# Editing a nanobody against a DUF6922 domain-containing protein

The target was a DUF6922 domain-containing protein from Bacteroidota, possibly a single domain of it. Its site spanned helices and loops, mixing hydrophobic and charged side chains.

Target sequence: MIQSNKPAFNPRIFWDVDYDQLDVDTKTEFVIVRVFERGDTPDIRKCRKYFGDQKITDTLLNTKHLSKREHLE

Starting nanobody: DVQLVESGGGLVNPGGSLRLSCAASGRTFSTIYMGWFRQAPGKEREFVVAISRNGRTVDAVSLEGRFTISRDNAKNTVYLQINSLRPEDTAVYYCASLFGVGRGRPITDAGVIYWGQGTLVTVSS

Numbering is sequential along each chain, not by an antibody scheme. The nanobody initially engaged mainly through CDR3, with F99 against a largely hydrophobic patch and D109 forming a salt bridge to target R45.

All structures and changes in binding here were predicted, not measured. Each mutant was compared with the parent sequence, the best design up to that point. Residues belong to the nanobody unless marked as the target's.

## Mutant 1: F99W

In CDR3, F99 rested against target F36, R48, I56, T57 and L60. Tryptophan underperformed in silico and was dropped. The nanobody repositioned, and W99 kept target F36 and L60 but traded the rest for target T63 and L66. The larger ring probably did not fit the original seat in this loop context.

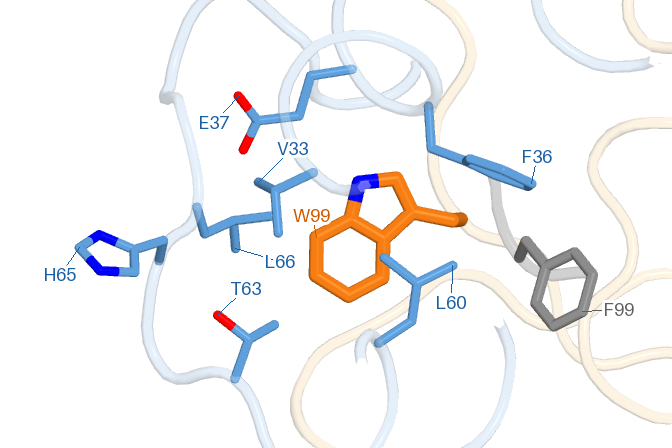
F99W near target F36, L60, T63 and L66, with the old side chain gray, the new one orange and target residues blue. In every panel, a dashed line is a polar contact in that particular model; only those that persist from model to model count as bonds in the text.

## Mutant 2: R27N

R27, in CDR1, only grazed target T57. The edit was predicted to weaken binding and was discarded. The mutant could not be placed reliably on the target, which so marginal a contact does not explain.

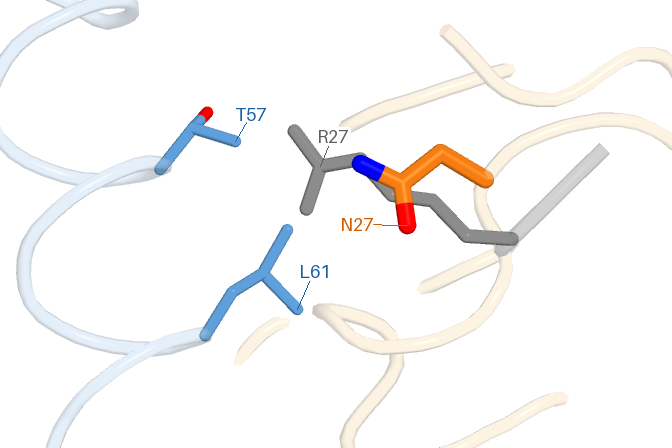
R27N, overlaid on the parent's pose, near target T57 and L61.

## Mutant 3: Y33F

The CDR1 residue Y33 brushed target L72. Removing its hydroxyl came out behind in the prediction, so tyrosine stayed. F33 made no consistent contact, and the salt bridge from D109 to target R45 disappeared. A polar tip may be useful here.

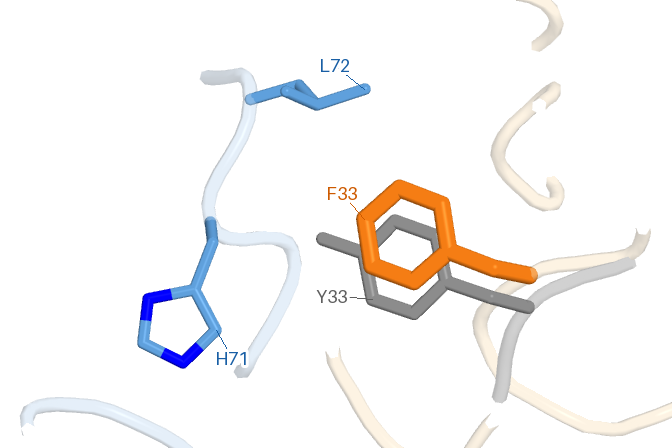
Y33F near target H71 and L72.

## Mutant 4: G100P

G100, in CDR3, had only a faint contact with target F36. Predicted affinity increased with proline, and this mutant became the parent sequence. P100 settled against target L60 and the nanobody shifted, bringing R105 into a salt bridge with target D40, though also near the positive target R12. Proline probably stiffened the loop while adding hydrophobic surface.

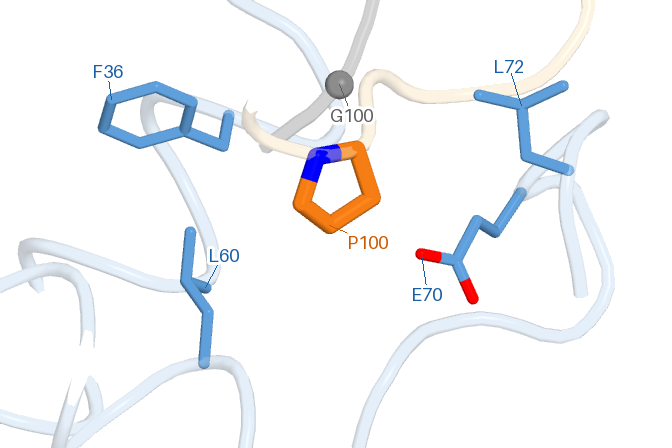
G100P near target F36, L60 and L72.

## Mutant 5: F99M

F99 now lay against target F36, R48, D53, I56, T57 and L60. Methionine was predicted to be strongly deleterious and was rejected. No dependable binding mode emerged, suggesting that a flexible hydrophobic chain could not replace the flat, rigid ring.

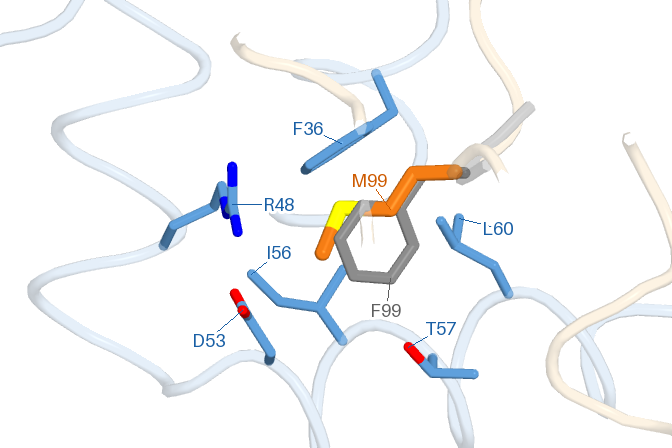
F99M among target F36, R48, I56 and L60.

## Mutant 6: F99W

This edit returned with P100 present and F99 in the same target pocket. It was predicted to be neutral, and phenylalanine was retained. W99 now stayed in place and hydrogen-bonded to target T57. The proline-containing loop apparently accommodated the larger ring, so an edit's effect can depend on its neighbors.

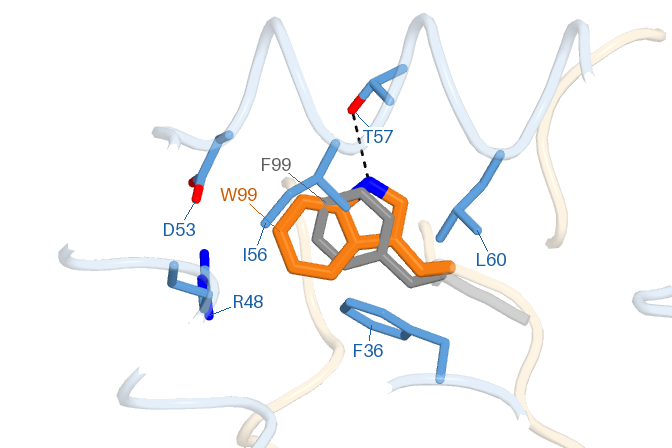
F99W among target F36, R48, T57 and L60.

## Mutant 7: G111V

Later in CDR3, G111 made slight contact with target R48. Valine outperformed the parent sequence in silico and was carried forward. V111 nestled against target I44, and R105 gained a hydrogen bond to the backbone of target R38. The branched side chain likely covered hydrophobic surface that glycine could not reach.

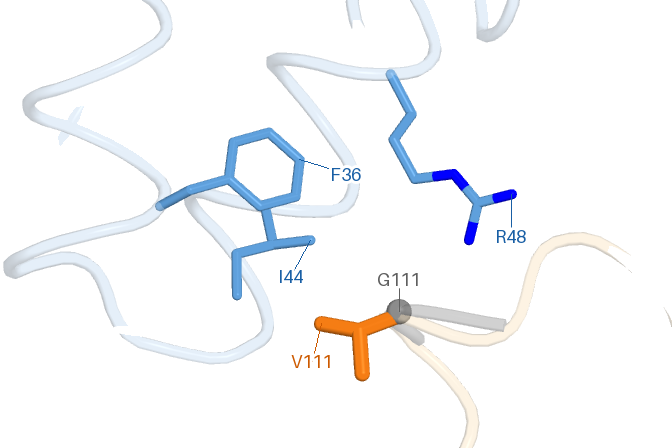
G111V near target F36, I44 and R48.

## Mutant 8: Y33K

By now Y33 leaned on target L72. Lysine was predicted to strengthen binding and joined the parent sequence. The nanobody moved, and K33 lay along target E73, hydrogen-bonding to its backbone. P100 reached target L72 and E73, while R53 met target L66. A long, positive hydrogen-bond donor plausibly suited this acidic end of the target, offering what phenylalanine could not.

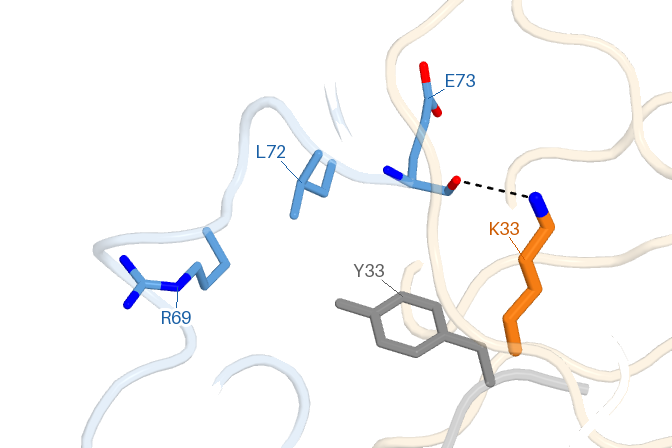
Y33K near target L72 and E73.

## Mutant 9: R103Y

R103, in CDR3, lay against target E73 and formed a salt bridge with it. Tyrosine left predicted affinity essentially unchanged and was not adopted. Y103 still touched target E73 and made a main-chain hydrogen bond with target H71, perhaps offsetting the lost charge pair.

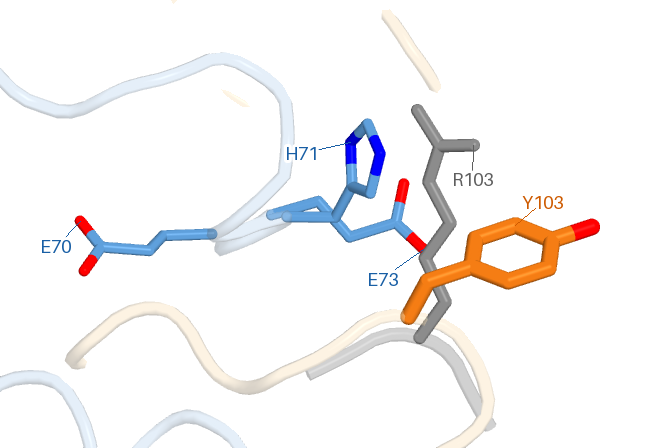
R103Y near target H71 and E73.

## Mutant 10: R105F

The CDR3 residue R105 paired with target D40 and hydrogen-bonded to the backbone of target R38, despite sitting near target R12. Predicted affinity decreased with phenylalanine, so arginine remained. F105 merely rested on target G39. The lost polar bonds evidently outweighed any relief from charge repulsion.

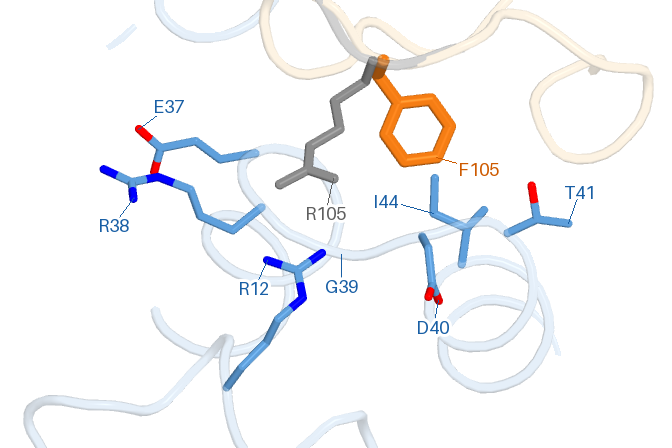
R105F near target R12, R38, G39 and D40.

## Mutant 11: V101P

In CDR3, V101 shared a main-chain hydrogen bond with target E73. Proline came out far behind in the prediction and was discarded. That bond vanished, P101 only skimmed target F36 and L72, and P100 lost target L60. Proline has no amide hydrogen and restricts the backbone, either of which could have broken the pairing.

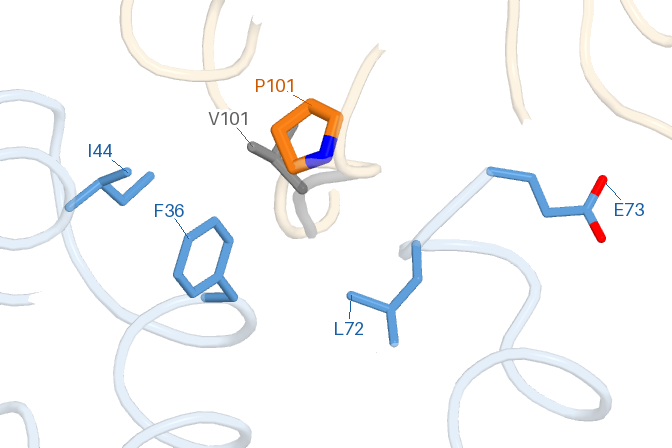
V101P near target F36, L72 and E73.

## Mutant 12: P100K

P100 sat against target L60, L61, L72 and E73. Lysine underperformed in silico, and proline was kept. K100 still reached target L72 and E73 but lost target L60 and L61. A flexible, charged side chain was probably a poor match for those leucines.

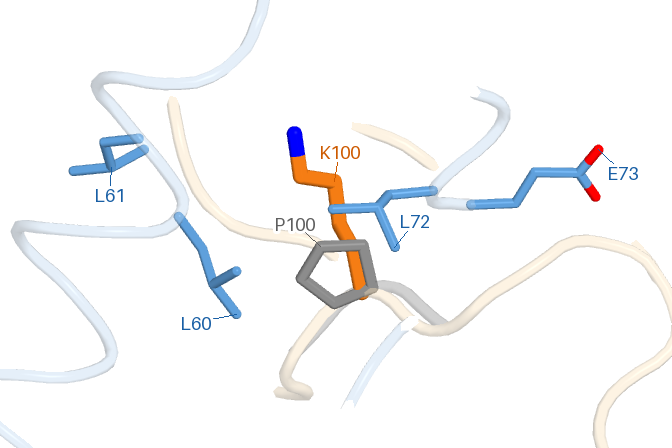
P100K near target L60, L61, L72 and E73.

## Mutant 13: V101L

V101 again started with its backbone bonded to target E73. Leucine was predicted to be neutral and was not taken up. L101 preserved the bond and added contact with target F36, while R103 no longer lay against target E73. The backbone seemed to matter more here than side-chain size.

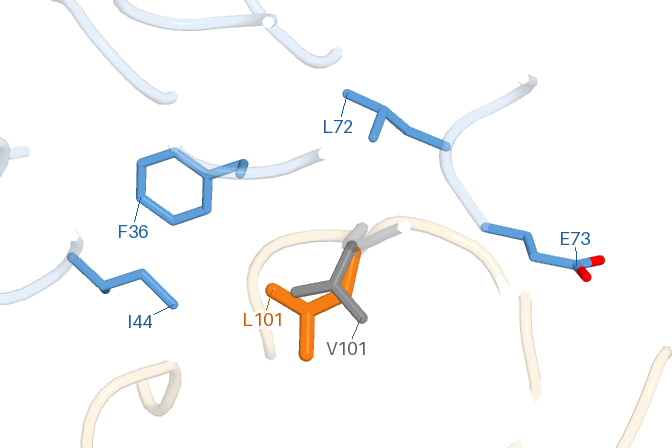
V101L near target F36, L72 and E73.

## Mutant 14: F99K

F99 was enclosed by target F36, R48, D53, I56 and T57. Predicted affinity fell sharply with lysine, which was rejected. The complex had no trustworthy arrangement. Although target D53 was nearby, the edit likely put a charge in largely hydrophobic surroundings beside the positive target R48, besides removing the ring.

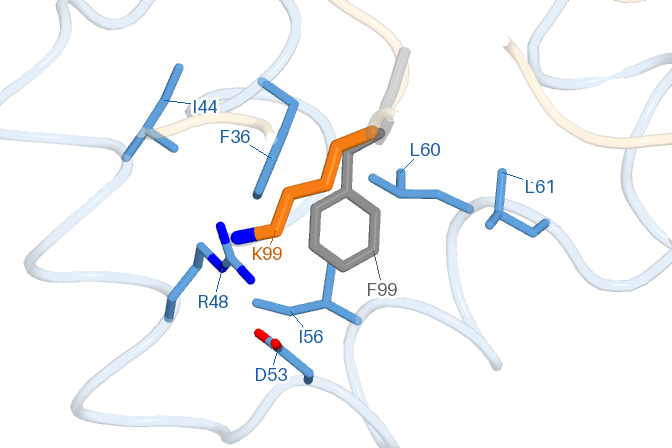
F99K, overlaid on the parent's pose, near target F36, R48, D53 and I56.

## Mutant 15: R53T

In CDR2, R53 touched target L66 and hydrogen-bonded to its backbone. Threonine came out level in the prediction, leaving the parent sequence unchanged. T53 had no persistent target contact, so the arginine's interactions probably contributed little.

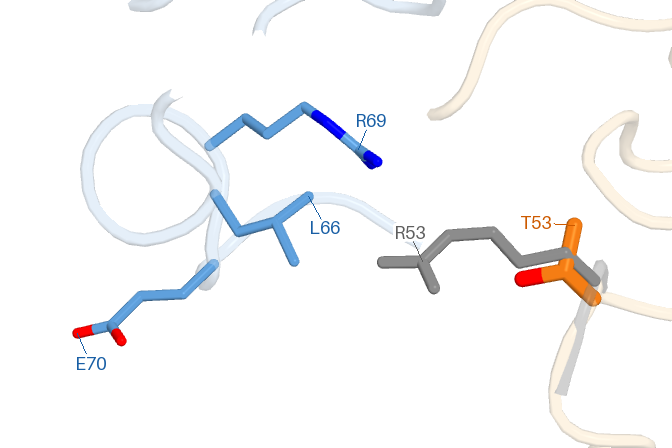
R53T near target L66, R69 and E70.

## Mutant 16: R53D

This edit reversed the charge of the same arginine beside target L66. It was predicted to have little effect on binding and was not retained. The nanobody's D53 also made no lasting contact, consistent with a peripheral position insensitive to charge.

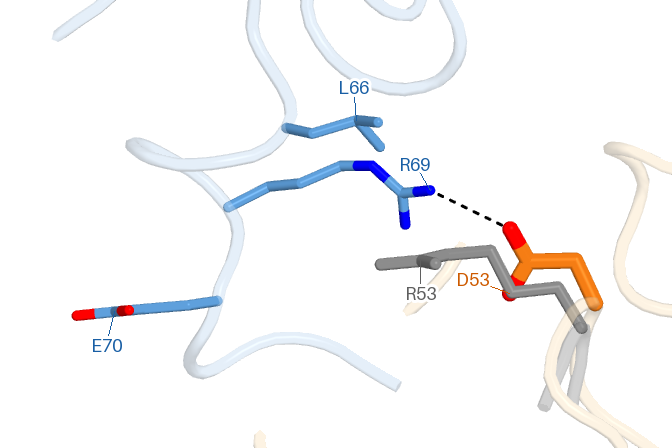
R53D near target L66, R69 and E70.

## Mutant 17: I113F

Near the end of CDR3, I113 lightly touched target R48. Phenylalanine performed about like the parent sequence in silico, so isoleucine stayed. F113 reached target L61, but this contact may have been too peripheral to help.

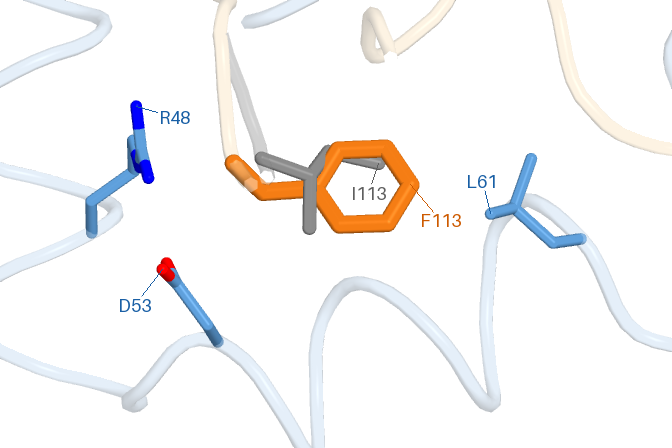
I113F near target R48, D53 and L61.

## Mutant 18: F99V

F99 still contacted target F36, R48, D53, I56 and T57. Valine was predicted to weaken binding and was dropped. V99 touched target F36, T57 and L60 but lost target R48, D53 and I56. It was probably too short to fill the pocket.

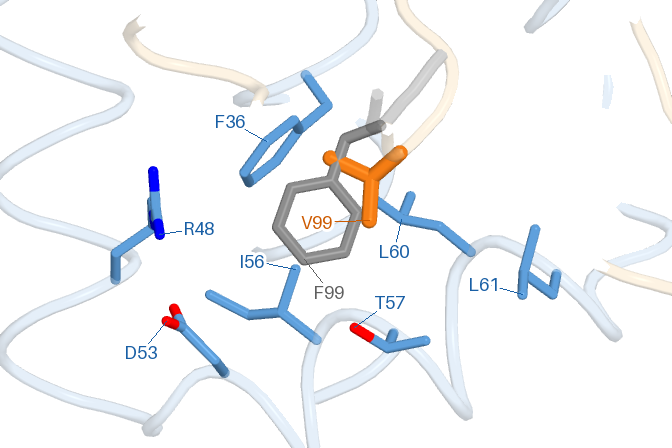
F99V among target F36, I56, T57 and L60.

## The final design

The best design was mutant 8, combining G100P, G111V and Y33K. It came out far ahead of the starting nanobody in the prediction, with a confidently modelled interface.

Final sequence: DVQLVESGGGLVNPGGSLRLSCAASGRTFSTIKMGWFRQAPGKEREFVVAISRNGRTVDAVSLEGRFTISRDNAKNTVYLQINSLRPEDTAVYYCASLFPVGRGRPITDAVVIYWGQGTLVTVSS

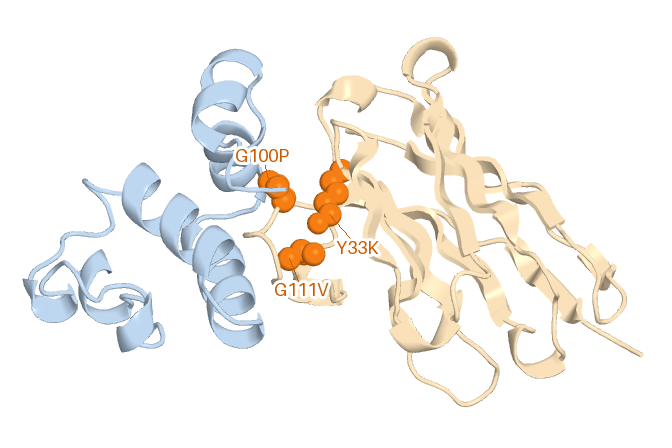
The final complex, with the target pale blue, the nanobody pale orange and the side chains changed by Y33K, G100P and G111V as orange spheres.

## What the predictions favor

The predictions favor an aromatic anchor at nanobody position 99, against target F36, R48 and I56. Phenylalanine served throughout, and tryptophan matched it only with P100 present. Compact hydrophobic residues suit the nearby surface: proline at 100 against target L60, L61 and L72, and valine at 111 against target I44.

Around this core, they favor lysine at 33 beside target E73 and arginine at 105 beside target D40. Position 101 should keep its backbone bond to target E73, as valine and leucine did. The final model also paired D109 with target R45 and hydrogen-bonded the backbone of G102 to target F36, and those of A110 and V112 to target R48, although these positions were never edited.

Positions 53, 103 and 113 tolerated the replacements tried, without predicted gain. The predictions argue most strongly against methionine or lysine at 99 and proline at 101. They also disfavor valine at 99, lysine at 100, phenylalanine at 33 or 105 and, for unclear reasons, asparagine at 27.